Designing an antibody Fv against a PadR domain protein

The target is a transcription regulator PadR N-terminal domain-containing protein from a Thermoprotei archaeon: MCYSDKYCRGPHLIKDIPVRGLMRIAILSIIKQKPVYGSEIHQIVRNKIGLDVPKSIIYILLRRMERNGFIISNWDVSGSGPAKRVYRITDMGLEYLNDSIDRLRKVVPIISNIIDIFEKGDRNE

The starting Fv, numbered sequentially along its heavy (H:) and light (L:) chains, with unprefixed residues belonging to the target, is: VH: QVQLVESGGGLVKPGGSLRLSCAASGFTRPIRSMSWVRQAPGKGLEWVGRISRPSSGGTTDYAAPVKGRFTFSRDDSKNTLYLQMSSLKTEDTALYYCTTFEFDPDGLGLIKFYWGQGTLVTVSS VL: DIQMTQSPSSLSASVGDRVTITCRASQSIGNQLNWYQQKPGKAPKFLIYAASNLAGGVPSRFRGSGSGTDFTLTISSLQPEDFATYYCQQGNILPSTFGQGTKVEIK

Here is the predicted structure of the unmutated complex.
């Protein structure tokens, strides 16, 4: 719980690399490529990105991003079987995604440098 | 502080040309997509078009009444958006605003929108 | 193109009144609807984005609601500074379009 400390200390919380932030970026990157169903998003996140999270977390994030105007959804009734929600990225979502990717590009070499320092320290022990 | 300042408006005859500028200052990050909105005297707001930033493909979109006659460009080294108008018509008489937005890279839904003061274009014989 | 129709075109109200302005899209725009306030001689001011999210610095007496084709801006208790023209705008389906405006005048 973070109420008594102005710095949140929960697991997976580093301000520059929060797990939920990475999942939002991943979901938006998937939706950017083409309109997709929620089940497809969960499958791609797990199989291609390597984040094994519950499906319910994916839908919570989709709902939150839709409310904030980053994505929209429509019912697709064109196929056989039940209607499915299709998600599309908005202009605001695309600008948010581009900014987020720009920040990730800056963080990746920082992460690499930290790992290098640790490994160099192990060799010089 | 963040500012958008339009310039280049004036009186021009039908069939003439005019180039508007929108200079942006005080932004801490590269300017995102930028838009032009116009307002004829005593009338409502009308969207003119937009230009995305280069990292989003640099695409342009125009309202039907101006398509083929208006051209957007940007010079990101000067943080300036340009609107080249040609084949001007009396219906183009309006106060022309540029707009953009900025969001907190750490927060969903924290979006600030910016408008310039407008520059008046009068098309009359 | 998506037509945005505001209702009413104008209204008169007193300080303290509850004011409701509606905006109707000619086809579904999801929640991709913005609201703007414009005072005479001034640039528009952003109020609400994505139908229901208040922009920074906008008083909590403003509320947006709706989705699909029907949207509402509500001012719960009208203040003297709220007498202005209000515009809705859809920005997801290009070309972006504005409603014709609703002028809120002092009674």
């Amino acid at each position: 719980m973070c109420y008594s400390d102005k710095y949140c200390r929960g697991p997976h919380l580093i301000k520059d690399i929060p797990v939920r932030g990475l999942m939002r970026i991943a979901i938006l990157s998937i939706i950017k490529q083409k309109p997709v169903y929620g089940s497809e998003i969960h499958q791609i996140v797990r199989n291609k990105i390597g984040l094994d999270v519950p499906k319910s977390i994916i839908y919570i994030l989709l709902r939150r991003m839709e409310r904030n105007g980053f994505i929209i959804s429509n019912w697709d009734v064109s196929g056989s079987g039940p209607a499915k929600r299709v998600y599309r990225i908005t202009d605001m979502g695309l600008e948010y995604l581009n900014d987020s990717i720009d920040r990730l590009r800056k963080v990746v070499p920082i992460i690499s440098n930290i790992i290098d320092i640790f490994e160099k320290g192990d060799r010089n022990e | 502080q963040v500012q958008l300042v339009e310039s280049g408006g004036g009186l021009v005859k039908p069939g003439g040309s005019l180039r508007l500028s929108c200079a942006a200052s005080g932004f801490t990050r590269p300017i995102r997509s930028m838009s032009w909105v116009r307002q004829a005297p005593g009338k409502g707001l009308e969207w003119v078009g937009r230009i995305s930033r280069p990292s989003s493909g640099g695409t342009t979109d125009y309202a039907a009444p101006v398509k083929g006659r208006f051209t957007f460009s940007r010079d990101d080294s000067k943080n300036t958006l340009y609107l080249q108008m040609s084949s001007l018509k009396t219906e183009d008489t309006a106060l022309y605003y540029c707009t953009t937005f900025e969001f907190d890279p750490d927060g969903l839904g924290l979006i600030k929108f910016y408008w310039g003061q407008g520059t008046l274009v009068t098309v009359s014989s | 193109d998506i037509q945005m129709t505001q209702s009413p075109s104008s209204l008169s109200a007193s300080v303290g009144d509850r004011v409701t302005i509606t905006c109707r899209a000619s086809q579904s725009i999801g929640n991709q609807l913005n609201w703007y306030q414009q005072k005479p001689g001034k640039a528009p001011k952003f109020l609400i984005y994505a139908a229901s999210n208040l922009a920074g610095g906008v008083p909590s007496r403003f509320r947006g609601s709706g989705s699909g084709t029907d949207f509402t801006l509500t001012i719960s208790s009208l203040q003297p500074e709220d007498f202005a023209t209000y515009y809705c705008q859809q920005g997801n389906i290009l070309p972006s379009t504005f409603g014709q405006g609703t002028k809120v005048e002092i009674k």

All structures and binding effects here are inferred by computation rather than observed.

The first variant combines L to F at position H:108 with Y to T at position L:49, and is predicted to be tolerated. In CDR-H3, H:F108 reaches R24, where leucine only grazed N68, while the shorter framework threonine loses the tyrosine's contact with M92. Gains and losses may cancel, and the start remains the running best.

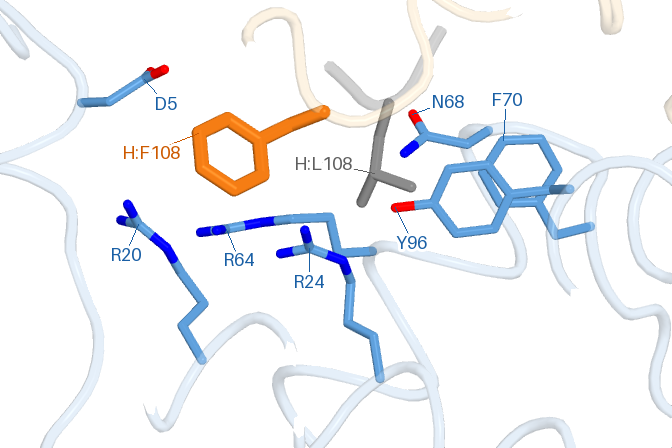
L to F at H:108 near R24, N68 and F70, with old side chains gray, new ones orange and target residues blue. These views use one predicted model apiece and draw its polar contacts as dashes; the text counts only contacts that most of the models share.

With S to E at position L:52, predicted affinity is about unchanged. Serine in CDR-L2 only brushed R67, whereas glutamate forms a salt bridge with it. The bridge may barely repay the cost of stripping water from both charges. The replacement is not kept.

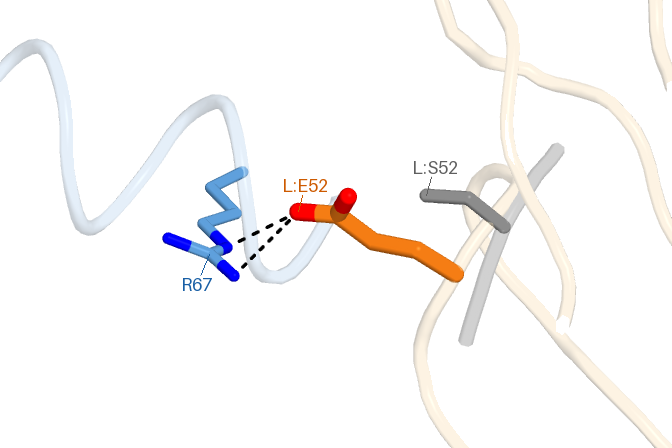
S to E at L:52 beside R67.

N to W at position L:53 is predicted to be severely damaging and is dropped. This CDR-L2 asparagine hydrogen-bonds to the backbone of R67. With tryptophan the complex cannot be placed reliably, so a bulky ring displacing a close polar contact is only a plausible explanation.

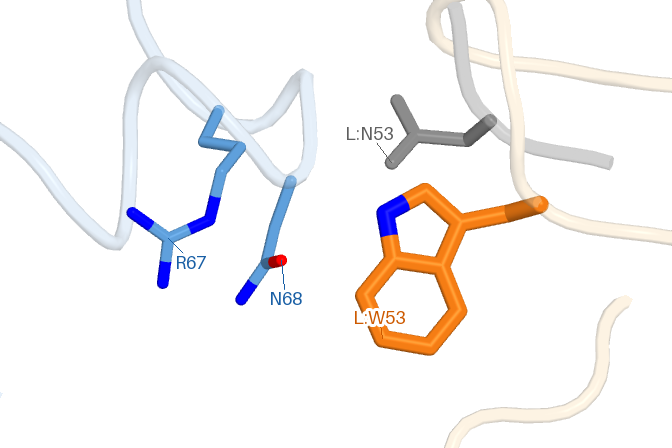
N to W at L:53 with R67 and N68.

For N to D at position L:31, predicted affinity is far lower, and asparagine stays. Its CDR-L1 side chain hydrogen-bonds to the backbone of E66; the variant yields no dependable binding geometry. Aspartate is similar in size but lacks the amide hydrogen donor, which may be what this site needs.

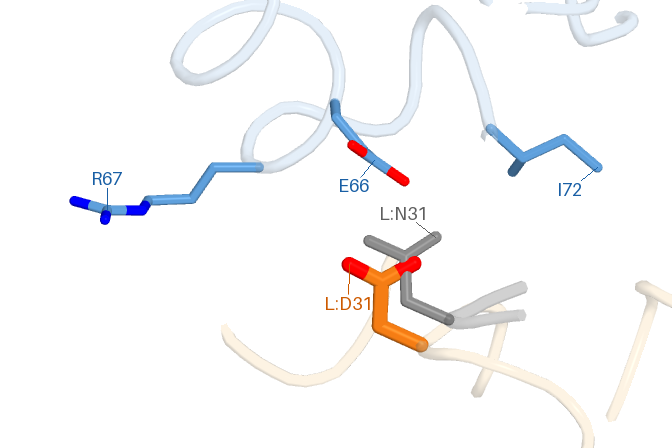
N to D at L:31 with E66, R67 and I72.

P to F at position H:105, together with G to Y at position L:30, is far superior by the score. In CDR-H3, phenylalanine still lies against R103, though proline's backbone hydrogen bond is gone. In CDR-L1, where glycine made no lasting contact, tyrosine covers the strand residues I72 and N74 and hydrogen-bonds to N74. The added aromatic surface probably helps, but neither replacement can be credited alone. Both enter the running best.

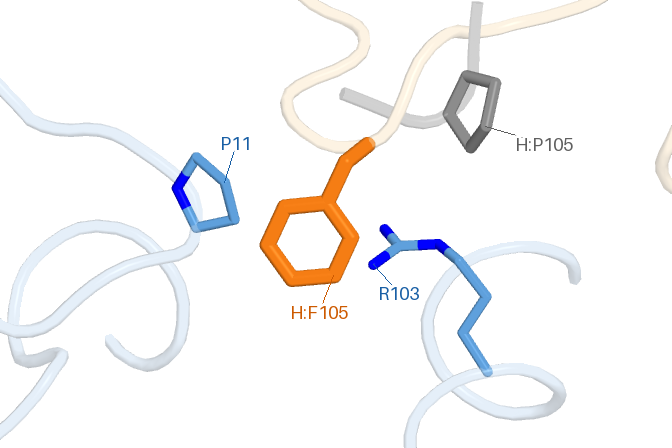
P to F at H:105 with P11 and R103.

Pairing F to K at position H:101 with N to H at position L:31 is predicted to be very damaging. The CDR-H3 lysine keeps contact with M92 and trades ring packing against E95 for a salt bridge. Histidine loses the hydrogen bond to the E66 backbone. That echoes the aspartate variant, although lysine may share the blame. Neither is kept.

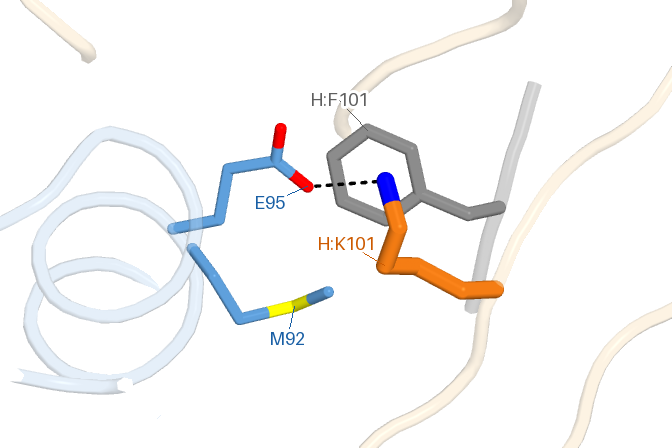
F to K at H:101 with M92 and E95.

S to R at position H:56 leaves predicted affinity about level. The CDR-H2 serine's hydrogen bond to N98 gives way to arginine resting against L94. This looks like an even exchange, and serine stays.

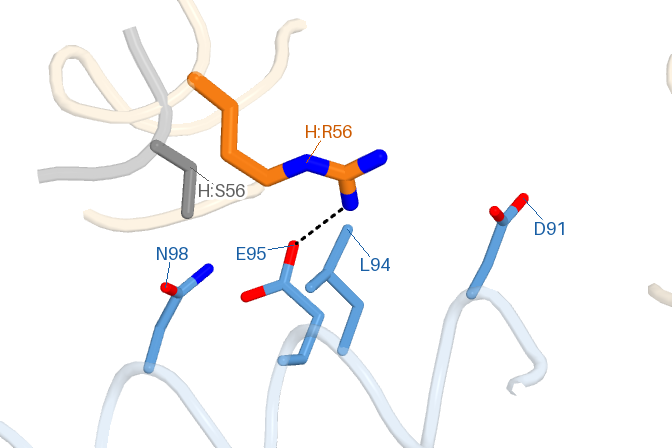
S to R at H:56 with D91, L94, E95 and N98.

Q to L at position L:32 is predicted to be advantageous and joins the running best. Glutamine in CDR-L1 hydrogen-bonded to the backbone of G69; leucine instead nestles against G69, I72 and T90, and H:L110 gains contact with F70. This patch seems to reward nonpolar packing more than the hydrogen bond.

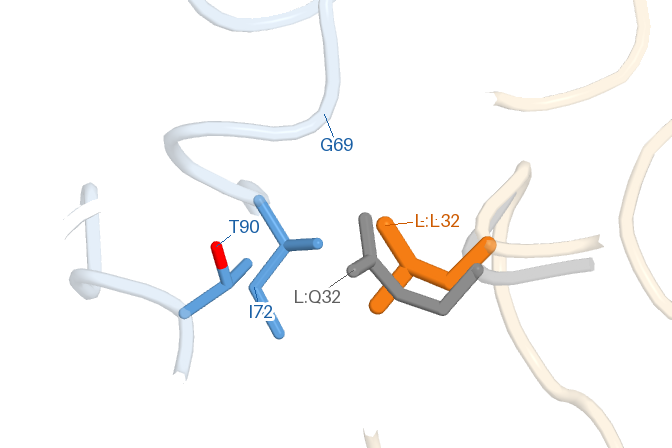
Q to L at L:32 with G69, I72 and T90.

F to L at position H:103 is inferior by the score and is discarded. The CDR-H3 ring spans F70, M92, E95, Y96 and D99, bridging a target loop and helix. Leucine retains only E95 and Y96, and H:L110 loses F70 too. Being hydrophobic is apparently insufficient without the ring's shape and reach.

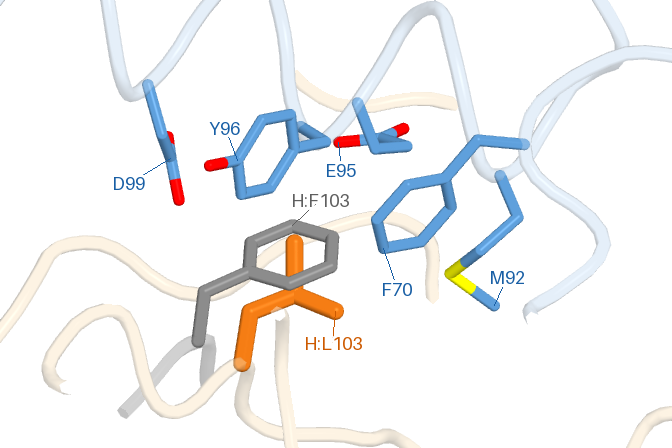
F to L at H:103 with F70, M92, E95, Y96 and D99.

With R to W at position H:53 and L to F at position L:32, predicted affinity is much lower. The CDR-H2 arginine formed salt bridges with D99 and D102, while tryptophan finds no stable partner. L:F32 touches the same residues as leucine. The lost charge is the likelier cause, even though H:R32 picks up those bridges, but crowding by phenylalanine cannot be excluded. Both are dropped.

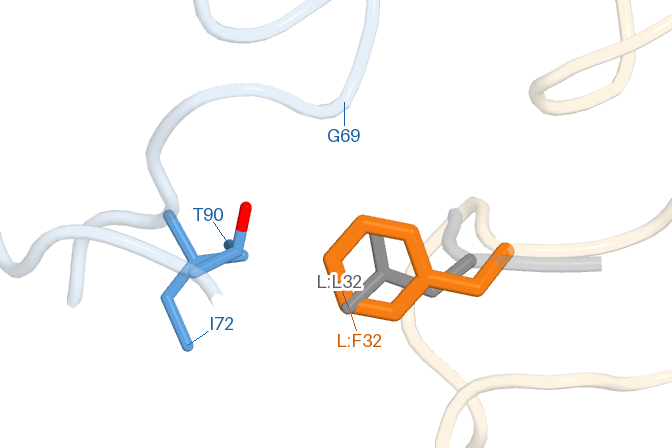
L to F at L:32 with G69, I72 and T90.

F to N at position H:103 plus F to Y at position H:105 is predicted to be damaging, so the running best stands. Asparagine keeps only Y96 from the ring's broad footprint, and tyrosine keeps R103 but loses Y96. Thinner packing would fit the earlier leucine result, though these two effects cannot be separated.

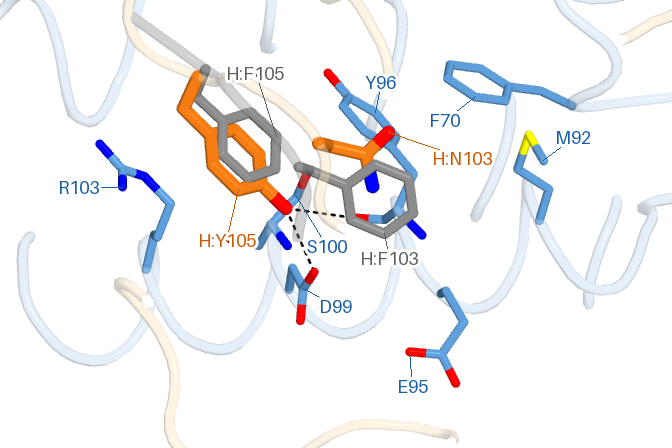
F to N at H:103 and F to Y at H:105 with F70, M92, Y96 and R103.

The next variant carries S to R at position H:52, I to Y at position H:111, N to F at position L:92 and S to R at position L:96. Its predicted affinity is higher, and it becomes the running best. Neither serine had a lasting contact; now H:R52 in CDR-H2 forms salt bridges with D91 and E95, and L:R96 in CDR-L3 with D91. In CDR-H3, H:Y111 keeps isoleucine's contact with M92, adds F70 and hydrogen-bonds to the N68 backbone. Position L:92 stays marginal, skimming I72 instead of T90, D91 and M92. Charge pairing and fuller packing could both contribute.

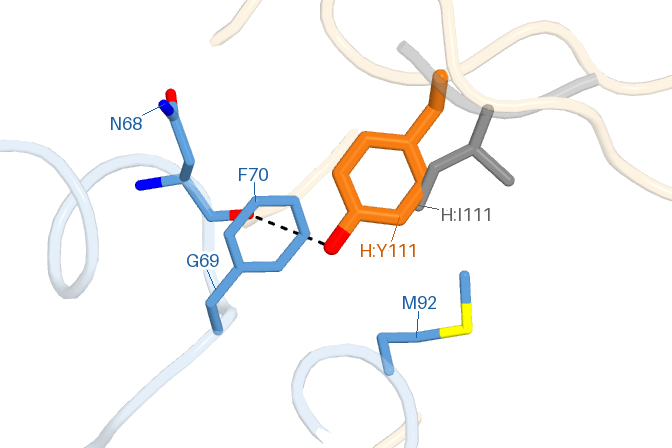
I to Y at H:111 with N68, G69, F70 and M92.

F to I at position H:101 with L to P at position H:110 is predicted to be tolerated but is not adopted. Isoleucine holds M92 and releases E95, while proline gives up N68 and F70. New backbone hydrogen bonds from H:F103 to R103 and from H:F105 to Y96 may compensate.

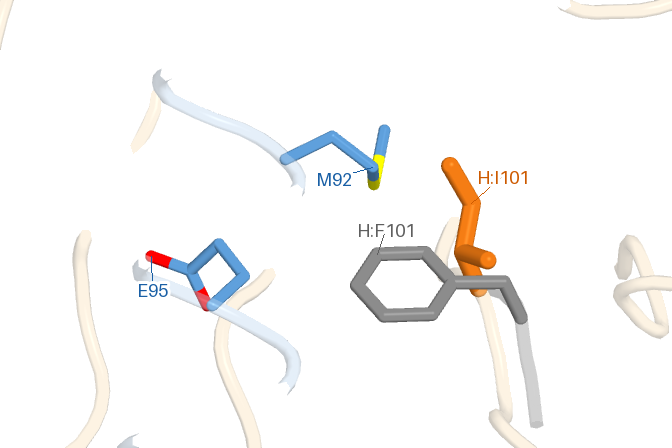
F to I at H:101 with M92 and E95.

Another variant combines R to K at position H:29, R to Y at position H:50, F to Y at position H:103 and F to I at position L:92. It is inferior by the score and is set aside. Lysine in CDR-H1 touches D99 without arginine's salt bridge, and tyrosine in CDR-H2 forfeits the bridge to D91. H:Y103 retains only F70 and Y96, while L:I92 still skims I72. The Fv shifts on the target, and H:R52 loses its bridges as well. Weaker charge pairing and packing are both plausible causes.

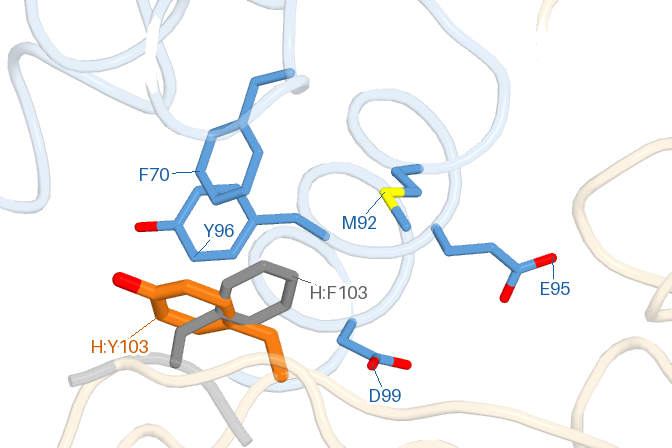
F to Y at H:103 with F70, M92, E95, Y96 and D99.

F to E at position H:113 leaves predicted affinity essentially unchanged and is not kept. This CDR-H3 ring only grazed M92, and glutamate makes no lasting contact. Some neighboring contacts rearrange, but the position itself seems peripheral.

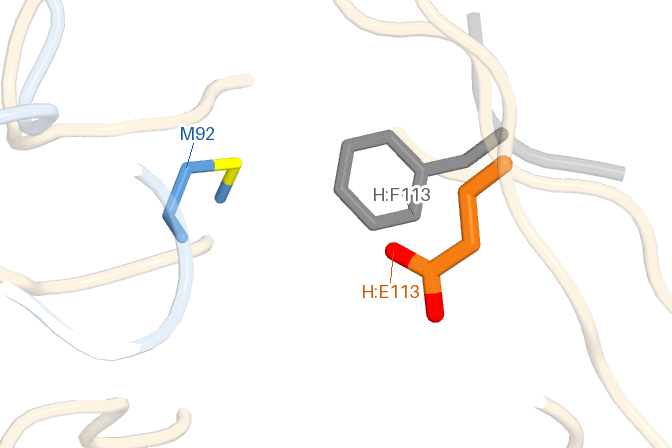
F to E at H:113 near M92.

The overall best carries H:R52, H:F105, H:Y111, L:Y30, L:L32, L:F92 and L:R96. It is far superior to the start by the score, with a confidently modelled interface: VH: QVQLVESGGGLVKPGGSLRLSCAASGFTRPIRSMSWVRQAPGKGLEWVGRIRRPSSGGTTDYAAPVKGRFTFSRDDSKNTLYLQMSSLKTEDTALYYCTTFEFDFDGLGLYKFYWGQGTLVTVSS VL: DIQMTQSPSSLSASVGDRVTITCRASQSIYNLLNWYQQKPGKAPKFLIYAASNLAGGVPSRFRGSGSGTDFTLTISSLQPEDFATYYCQQGFILPRTFGQGTKVEIK

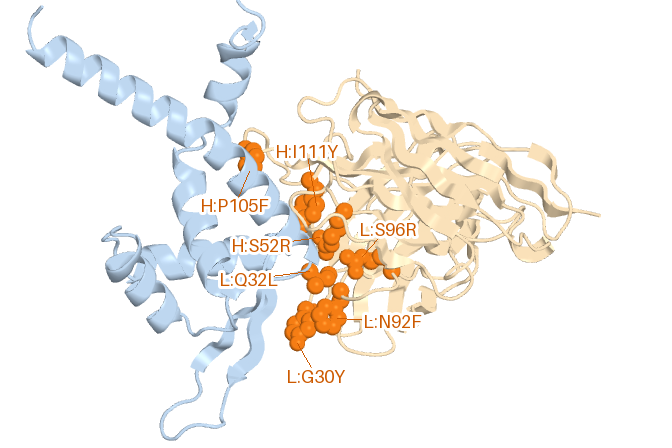
The final complex, with the target pale blue, the binder pale orange and side chains differing from the start as orange spheres.

The predictions favor arginines facing the target's acidic helix, which bears D91, E95, D99 and D102. H:R29, H:R50, H:R52, H:R53 and L:R96 supply that charge, although their contributions are not isolated. Beside them, the predictions favor phenylalanine at H:103 and aromatic rings at H:105 and H:111, together covering F70, M92, Y96 and R103. On the light chain, they favor leucine at L:32 against G69, I72 and T90, tyrosine at L:30 over I72 and N74, and asparagines at L:31 and L:53 to hydrogen-bond with the backbone of E66 and R67.

The predictions argue against replacing those asparagines, altering H:F103 or trading the CDR-H2 arginines for aromatic rings. Positions L:52, H:56 and H:113 appear more forgiving, and an extra salt bridge does not by itself guarantee higher predicted affinity.